A surface that mixes charged side chains, an exposed tryptophan and open loop backbone asks several things of a partner at once: to cover nonpolar atoms, to accommodate charges, and to replace the hydrogen bonds of displaced water. The site considered here, on a DUF2267 domain-containing protein from Streptomyces, poses this problem to a 93-residue minibinder.

Target sequence: MIRTPEPWPHLVARVKRTGQYLTTAEAEKITRTTLTTLAPLLPTPERTALTRTLPPEAATLLAAPPQPPYGAAEFVTKVAARLDNTTPDTARWHVTSVLTALAHYAGPTVTNRIVAQLPQGYALLFGRAELMRKP

Starting binder: SKTAEEALAALAILIRAVPRRAKEVTIEMVSETSSDEVYFELQLQFKQLLFEFRDSPIELSEKEVEKQIKKTKRNLRKLIKELEKLAAALAAQ

The predicted pose of the binder on its target:
């Protein structure tokens, strides 16, 4: 039996907690902006695998024709530009809040597939930091 | 490392008492580094602690909170310097 996708309010609530946002409306705007910015970076197989774990609202936001990928720093800048009054440092916080939530629902196998298709640097955005975990 | 253990322990106490202020402190401290790896590592540690202690809040007075903020900043600064050295060493490989 295929696992039932999480409801949209649960995804938004996880983002709200992870990012420690004051309101659900803020968390939802940040989630929507990050997902629409991510959408063209995902090849179809990885998009399909990811959206199986996500609510239909997220699948809709992730629907876009694939385009050539760009680096993680530009991704953060694009998210910052799409949010009002947002510096790149603040946008980094927003991006990791959303992408680690996606990684939580997608699980390590799907997350590893996504990261493998993207330039170096995206692993950090999905929560694959290694400095304190390496022997 | 002892530095990492002490910094994360101090941050965990702040998270359990005042998580939104702990976020502000964490962002302030990570903005002091130019290393993307250190920046994201500390954000990840904060988020992991937030979920680890989501059901273990504590109450601190405002004076205790201010003391904990100062302690957390001091310990985080030490950790950031340690992580910057590690990141530089790994980049040299």
């Amino acid at each position: 039996m295929i696992r039932t996708p999480e409801p949209w309010p649960h995804l938004v609530a996880r983002v709200k907690r992870t990012g420690q946002y004051l309101t659900t409306a803020e968390a939802e705007k940040i989630t929507r902006t990050t997902l629409t910015t991510l959408a063209p970076l995902l090849p179809t197989p990885e998009r399909t695998a990811l959206t199986r774990t996500l609510p239909p609202e997220a699948a809709t936001l992730l629907a876009a024709p694939p385009q050539p990928p760009y680096g993680a720093a530009e991704f953060v800048t694009k998210v910052a530009a799409r949010l009002d009054n947002t510096t790149p440092d603040t946008a980094r916080w927003h991006v990791t809040s959303v992408l680690t939530a996606l990684a939580h629902y997608a699980g390590p196998t799907v997350t590893n597939r996504i990261v493998a298709q993207l330039p170096q640097g995206y692993a950090l955005l999905f929560g694959r930091a290694e400095l304190m975990r390496k022997p | 490392s002892k530095t990492a253990e002490e910094a994360l322990a101090a941050l965990a106490i702040l998270i359990r008492a005042v998580p939104r202020r702990a976020k502000e402190v964490t962002i302030e401290m990570v903005s002091e580094t130019s290393s993307d790896e250190v920046y994201f590592e500390l954000q990840l540690q904060f988020k992991q602690l937030l979920f680890e202690f989501r059901d273990s809040p504590i109450e601190l007075s405002e004076k205790e909170v201010e003391k904990q903020i100062k302690k957390t900043k001091r310990n985080l600064r030490k950790l950031i310097k340690e992580l910057e050295k590690l990141a530089a060493a790994l980049a040299a490989q």

All structures and binding changes come from computational prediction, and none is measured. Each mutant is made from the working design, the best binder up to that point, and is compared with it. Mutations are always in the binder.

## Mutant 1: R54->G

R54, in a binder loop, lies against target R17. Owing to R54->G, the complex is predicted to weaken, and arginine stays. The mutant cannot be placed reliably on the target, so its contacts are unknown. Glycine may make the loop too flexible.

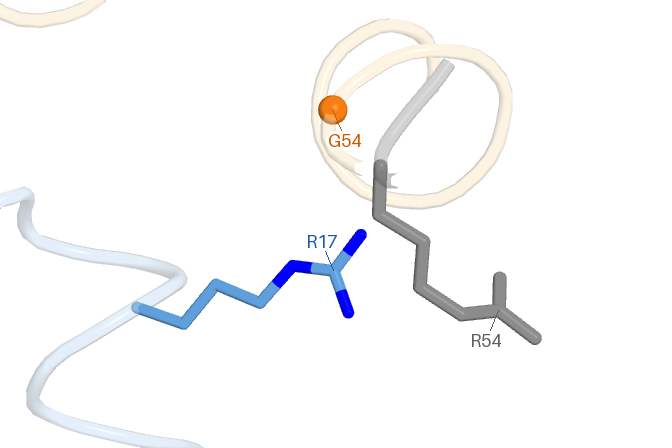
R54->G beside target R17, with the old side chain in gray, the new residue in orange and the target in blue. Throughout, dashed lines are the polar contacts of just the one model drawn; only those that persist from model to model count as bonds in the text.

## Mutant 2: Y39->K

Y39, on helix 3, hydrogen-bonds to the backbone of target D89 and rests on target R92. Y39->K registers as a large predicted improvement and enters the working design. Lysine forms a salt bridge with D89, which probably outweighs the cost of lying near the positive R92.

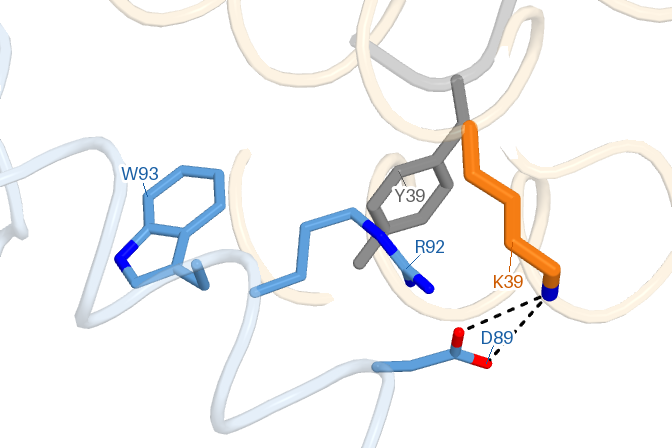
Y39->K with target D89, R92 and W93.

## Mutant 3: V30->M

V30, on helix 2, touches target D89. The expectation is that V30->M strengthens binding, and it is carried forward. Methionine keeps the same partner, while binder T26 gains contact with target W93. The longer, flexible side chain may let the helix settle more comfortably.

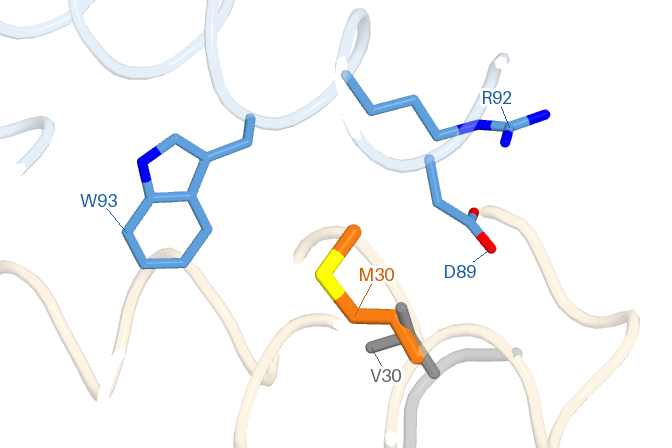
V30->M with target D89, R92 and W93.

## Mutant 4: K23->R

K23, on helix 2, hydrogen-bonds to the backbone of target G19 and touches target Q20 and W93. With K23->R, the modelled complex holds about as well as before, so lysine stays. Arginine adds a hydrogen bond to the Q20 backbone, but either long cation seems able to serve this loop.

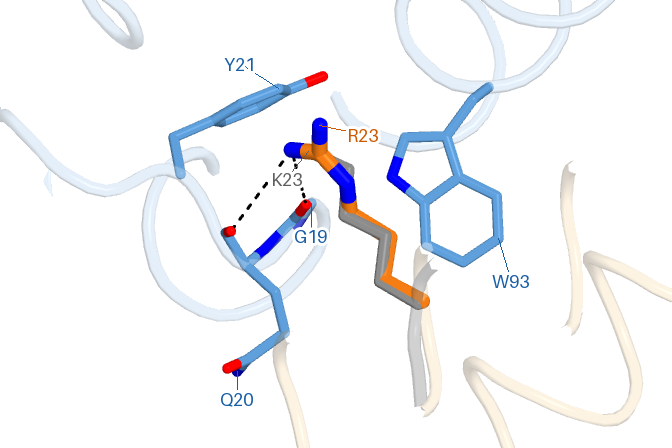
K23->R with target G19, Q20, Y21 and W93.

## Mutant 5: P19->A

P19, on helix 2, sits against target Q20. P19->A is a predicted step back from the working design and is dropped. Alanine still touches Q20, and binder R20 gains a hydrogen bond to the backbone of target Y21. These contacts do not explain the loss, which may reflect the removal of proline's backbone restraint.

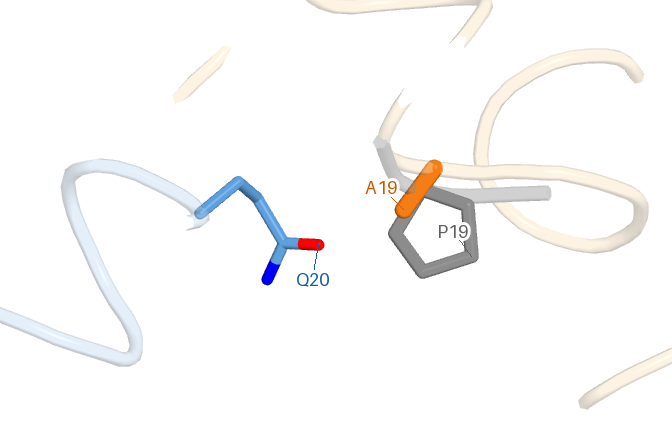
P19->A beside target Q20.

## Mutant 6: R20->Y + F46->L

R20, on helix 2, touches target Q20 and L22, while F46, on helix 3, spans target Q20 and W93. The prediction is that R20->Y + F46->L greatly weakens binding, and neither is kept. Tyrosine retains only L22 and leucine only W93, and binder K23 also stops packing against Q20. Poorer coverage of that glutamine may be responsible, though neither mutation can be singled out.

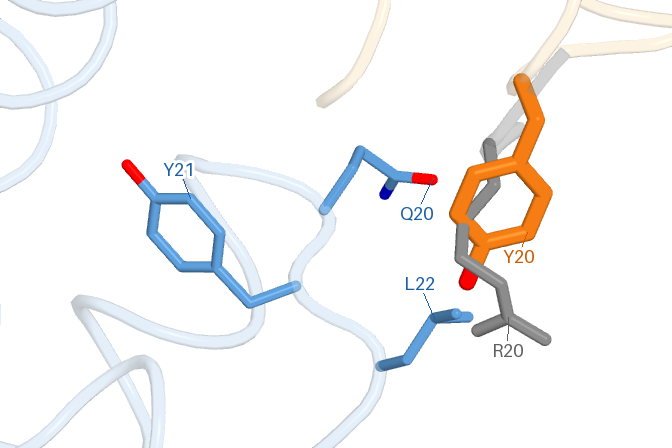
R20->Y with target Q20, Y21 and L22.

## Mutant 7: P19->V

P19, the neighbor of target Q20, now gives way to a branched side chain. Owing to P19->V, the computed complex weakens sharply, so proline stays. Valine reaches Q20, but binder E41 loses its hydrogen bonds to the backbone of target E130, L131 and M132. As with alanine, proline's geometry seems to be missed, here with effects across the interface.

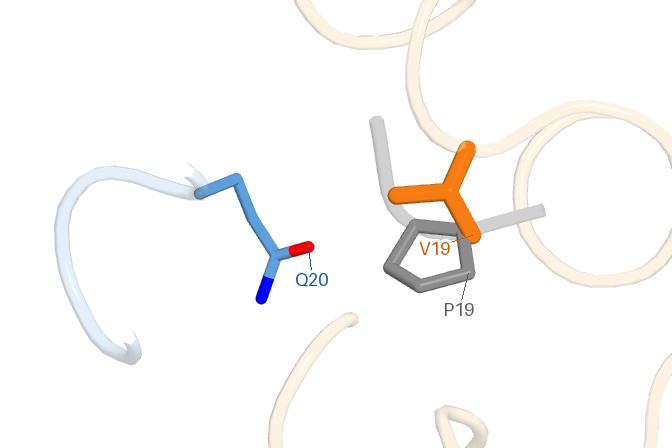
P19->V beside target Q20.

## Mutant 8: F51->E

F51, on helix 3, leans on target R14. F51->E counts as a predicted improvement and joins the working design. Glutamate only grazes target R14 and R17, so direct contact explains little. A polar side chain may suit this edge of the site better than an aromatic ring.

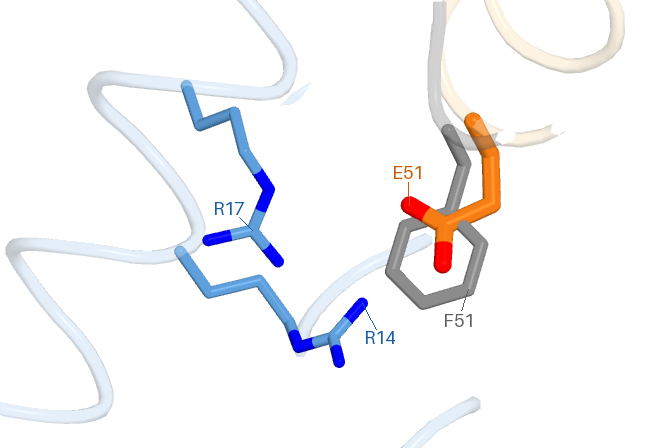
F51->E with target R14 and R17.

## Mutant 9: M30->H + K39->H

Binder M30 and K39 both meet target D89 and R92, with K39 supplying the salt bridge to D89. M30->H + K39->H is expected to weaken binding greatly and is set aside. H30 touches D89 and H39 hydrogen-bonds to R92, but the bridge is gone. Histidine, shorter than lysine and mostly neutral, is probably a poor partner for the aspartate, although both mutations may contribute.

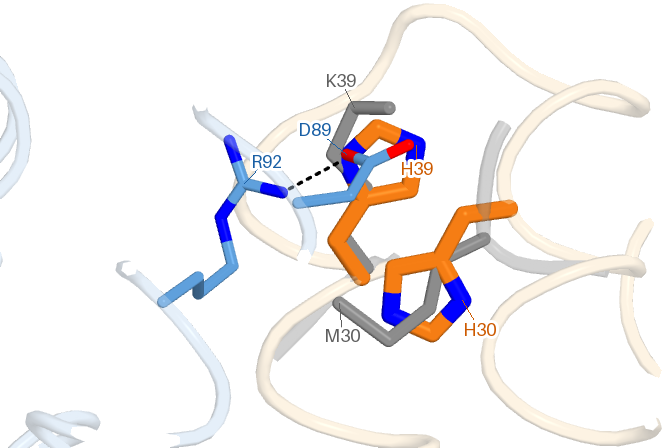
M30->H + K39->H with target D89 and R92.

## Mutant 10: R20->D

Binder R20 lies along target L22. After R20->D, the complex is predicted to be about as stable as before, and arginine is retained. Aspartate hydrogen-bonds to target Q20 instead, perhaps offsetting contacts lost elsewhere. A positive charge appears unnecessary here.

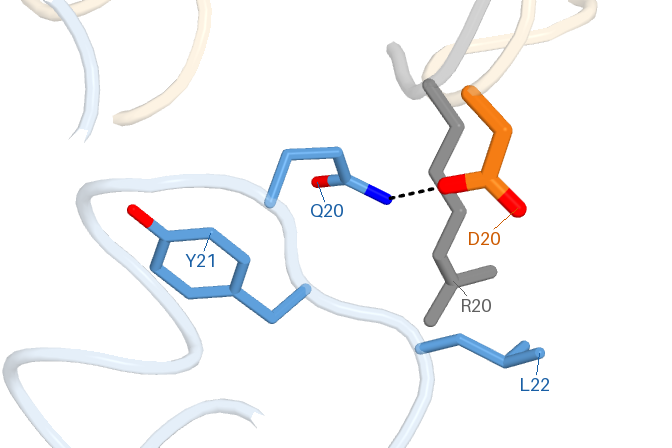
R20->D with target Q20, Y21 and L22.

## Mutant 11: I27->K

I27, on helix 2, rests on target W93. I27->K marks a large regression in predicted binding and is discarded. Lysine still touches W93, but binder T26 loses that contact, and binder M30 leaves target D89 and R92 for the tryptophan. A charge probably disrupts the nonpolar packing around the ring.

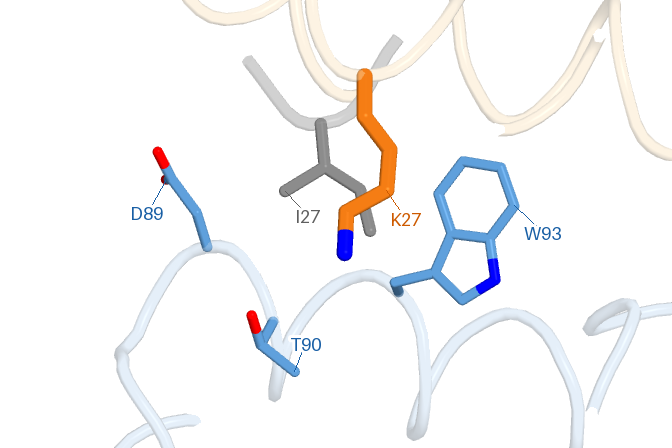
I27->K with target D89, T90 and W93.

## Mutant 12: I27->F + K47->F

Binder I27 touches target W93, while K47, on helix 3, lies against target T18, T96 and S97 and hydrogen-bonds to the serine. The calculation suggests that I27->F + K47->F weakens binding, so the pair is dropped. F27 adds target D89 and T90, and F47 adds W93 but forfeits the hydrogen bond. The rings may crowd their neighbors, since binder T26 and M30 each lose a partner, but their effects cannot be separated.

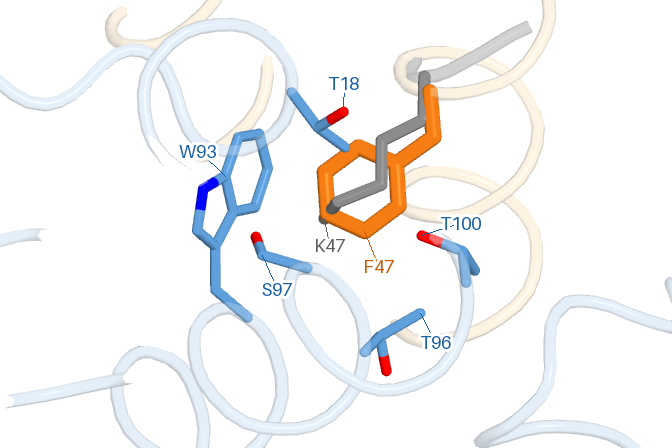
K47->F with target T18, W93, T96, S97 and T100.

## Mutant 13: D36->Q

D36, on helix 3, forms a salt bridge with target R92. Owing to D36->Q, the modelled complex becomes much weaker, and aspartate stays. Glutamine still hydrogen-bonds to R92, which suggests that the negative charge itself is what matters.

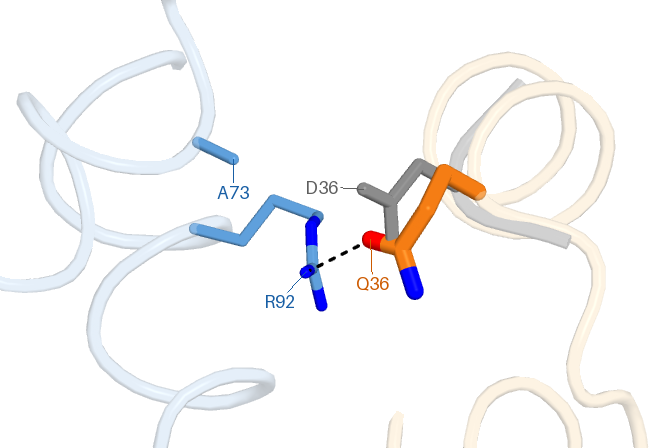
D36->Q with target A73 and R92.

## Mutant 14: E41->Q + K47->I

E41, on helix 3, hydrogen-bonds to the backbone of target E130, L131 and M132, and binder K47 to target S97. E41->Q + K47->I comes out about level in predicted binding and is not adopted. Q41 bonds only to L131, and I47 touches only target T18. Binder Q43 shifts its hydrogen bonds to target S97 and the W93 backbone, which may compensate.

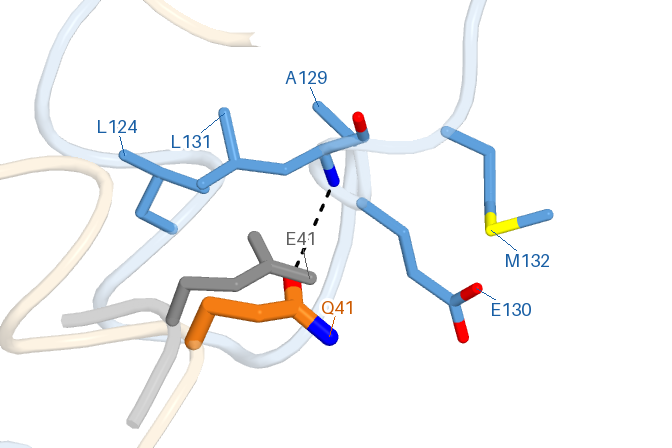
E41->Q with target L124, A129, E130, L131 and M132.

## Mutant 15: K23->R + Q43->I

Binder K23 bonds to the backbone of target G19 and Q20. Q43, on helix 3, touches target W93 and hydrogen-bonds to target T96 and the R92 backbone. The expectation is that K23->R + Q43->I strengthens binding, and both are carried forward. R23 keeps the G19 bond, while I43 fits against R92, W93 and T96. Because K23->R alone made little difference in an earlier background, isoleucine is the likelier cause, perhaps by covering this patch without burying a polar amide.

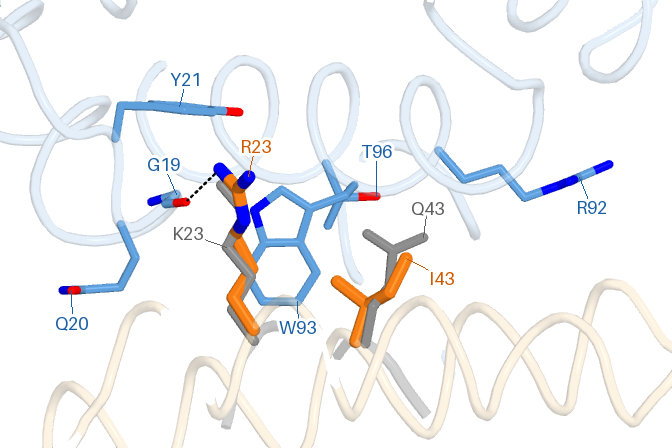
K23->R + Q43->I with target G19, Q20, Y21, R92, W93 and T96.

## Mutant 16: K47->L + E51->K

Binder K47 hydrogen-bonds to target S97 and the T18 backbone, and binder E51 now forms a salt bridge with target R17. With K47->L + E51->K, the computed complex remains about as strong, and the working design stands. Leucine touches T18, while K51 finds no lasting partner. The lost polar links may be worth little, or the two mutations may offset each other.

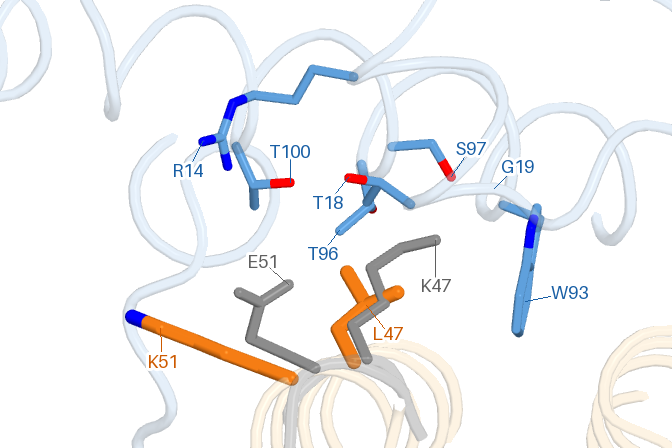
K47->L + E51->K with target R14, T18, G19, W93, T96, S97 and T100.

## Mutant 17: F40->A

F40, on helix 3, contacts target R92, L124 and L125. F40->A registers as a predicted improvement and is kept. Alanine touches only L124, but binder T26 regains target W93 and binder D36 packs against R92. The bulky ring may have hindered the seating of its neighbors.

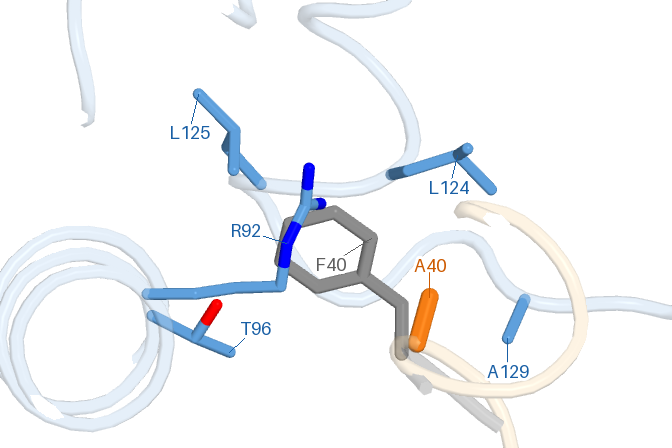
F40->A with target R92, T96, L124, L125 and A129.

## Mutant 18: R54->A

Binder R54 lies against target R17, bringing two positive charges together. R54->A is expected to leave binding essentially unchanged and is not taken up. Alanine has no persistent target contact. The arginine thus seems dispensable, which supports flexibility as the reason for glycine's earlier cost.

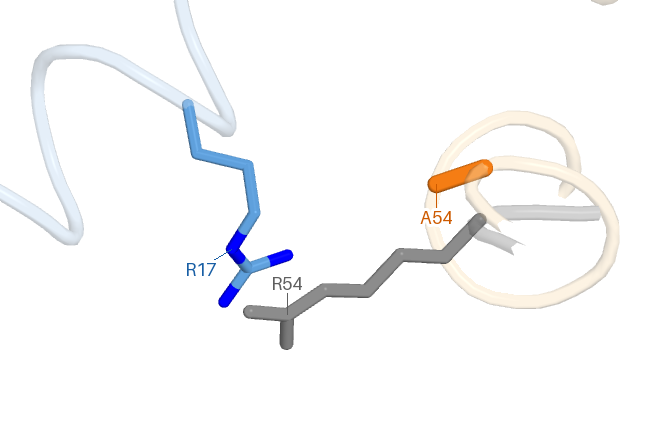
R54->A beside target R17.

## Mutant 19: F46->R

Binder F46 rests against target W93. Owing to F46->R, the complex is predicted to weaken, so phenylalanine stays. Arginine still reaches W93, but binder T26 loses that ring and binder P19 loses target Q20. An uncharged aromatic side chain probably supports the surrounding packing better.

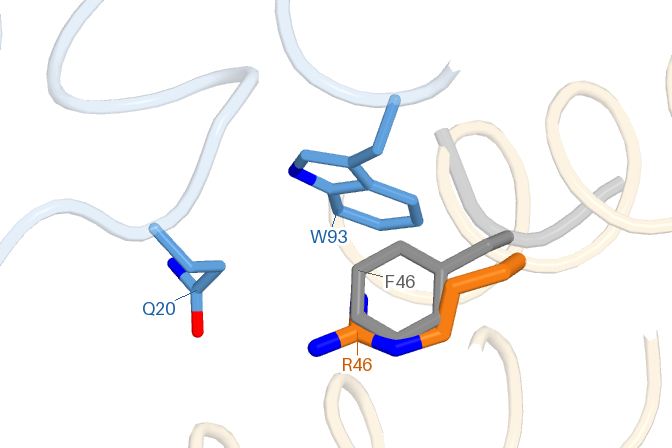
F46->R with target Q20 and W93.

## What the site favors

The best design is mutant 17, which carries K23->R + V30->M + Y39->K + F40->A + Q43->I + F51->E. It is predicted to bind far better than the starting binder, and its interface is modelled with confidence.

Final binder: SKTAEEALAALAILIRAVPRRAREVTIEMMSETSSDEVKAELILQFKQLLEEFRDSPIELSEKEVEKQIKKTKRNLRKLIKELEKLAAALAAQ

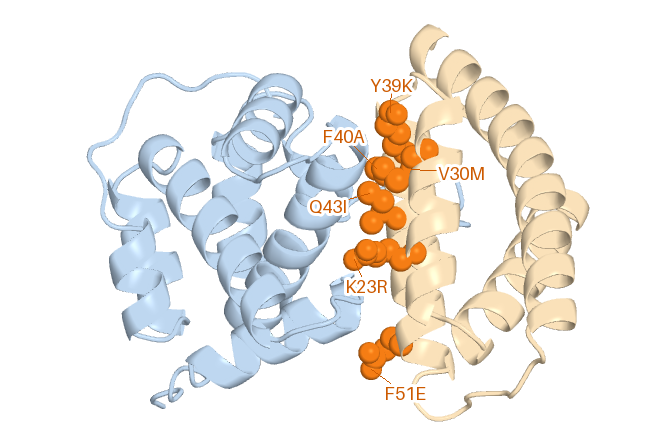
The whole final complex, with the target in pale blue, the binder in pale orange and side chains that differ from the start as orange spheres.

The predictions favor complementary charges at two binder positions: aspartate at 36 for target R92, and lysine at 39 for target D89. Beside them, they favor a nonpolar cover for target W93, built from I27, I43 and an aromatic F46, with methionine nearby at 30 and a small side chain at 40. Proline is preferred at 19, next to target Q20, while lysine or arginine at 23 can bond to the backbone of the same target loop.

Other binder positions appear more forgiving. E41 and K47 make hydrogen bonds to the target, yet can be replaced together at little predicted cost. Position 20 accepts either charge, 51 does better with glutamate than with phenylalanine, and 54 tolerates alanine.

The predictions argue against removing the charge at 36, placing a positive charge at 27 or 46, replacing P19, or putting glycine at 54. They also disfavor histidines at both 30 and 39, phenylalanines at both 27 and 47, and tyrosine at 20 combined with leucine at 46.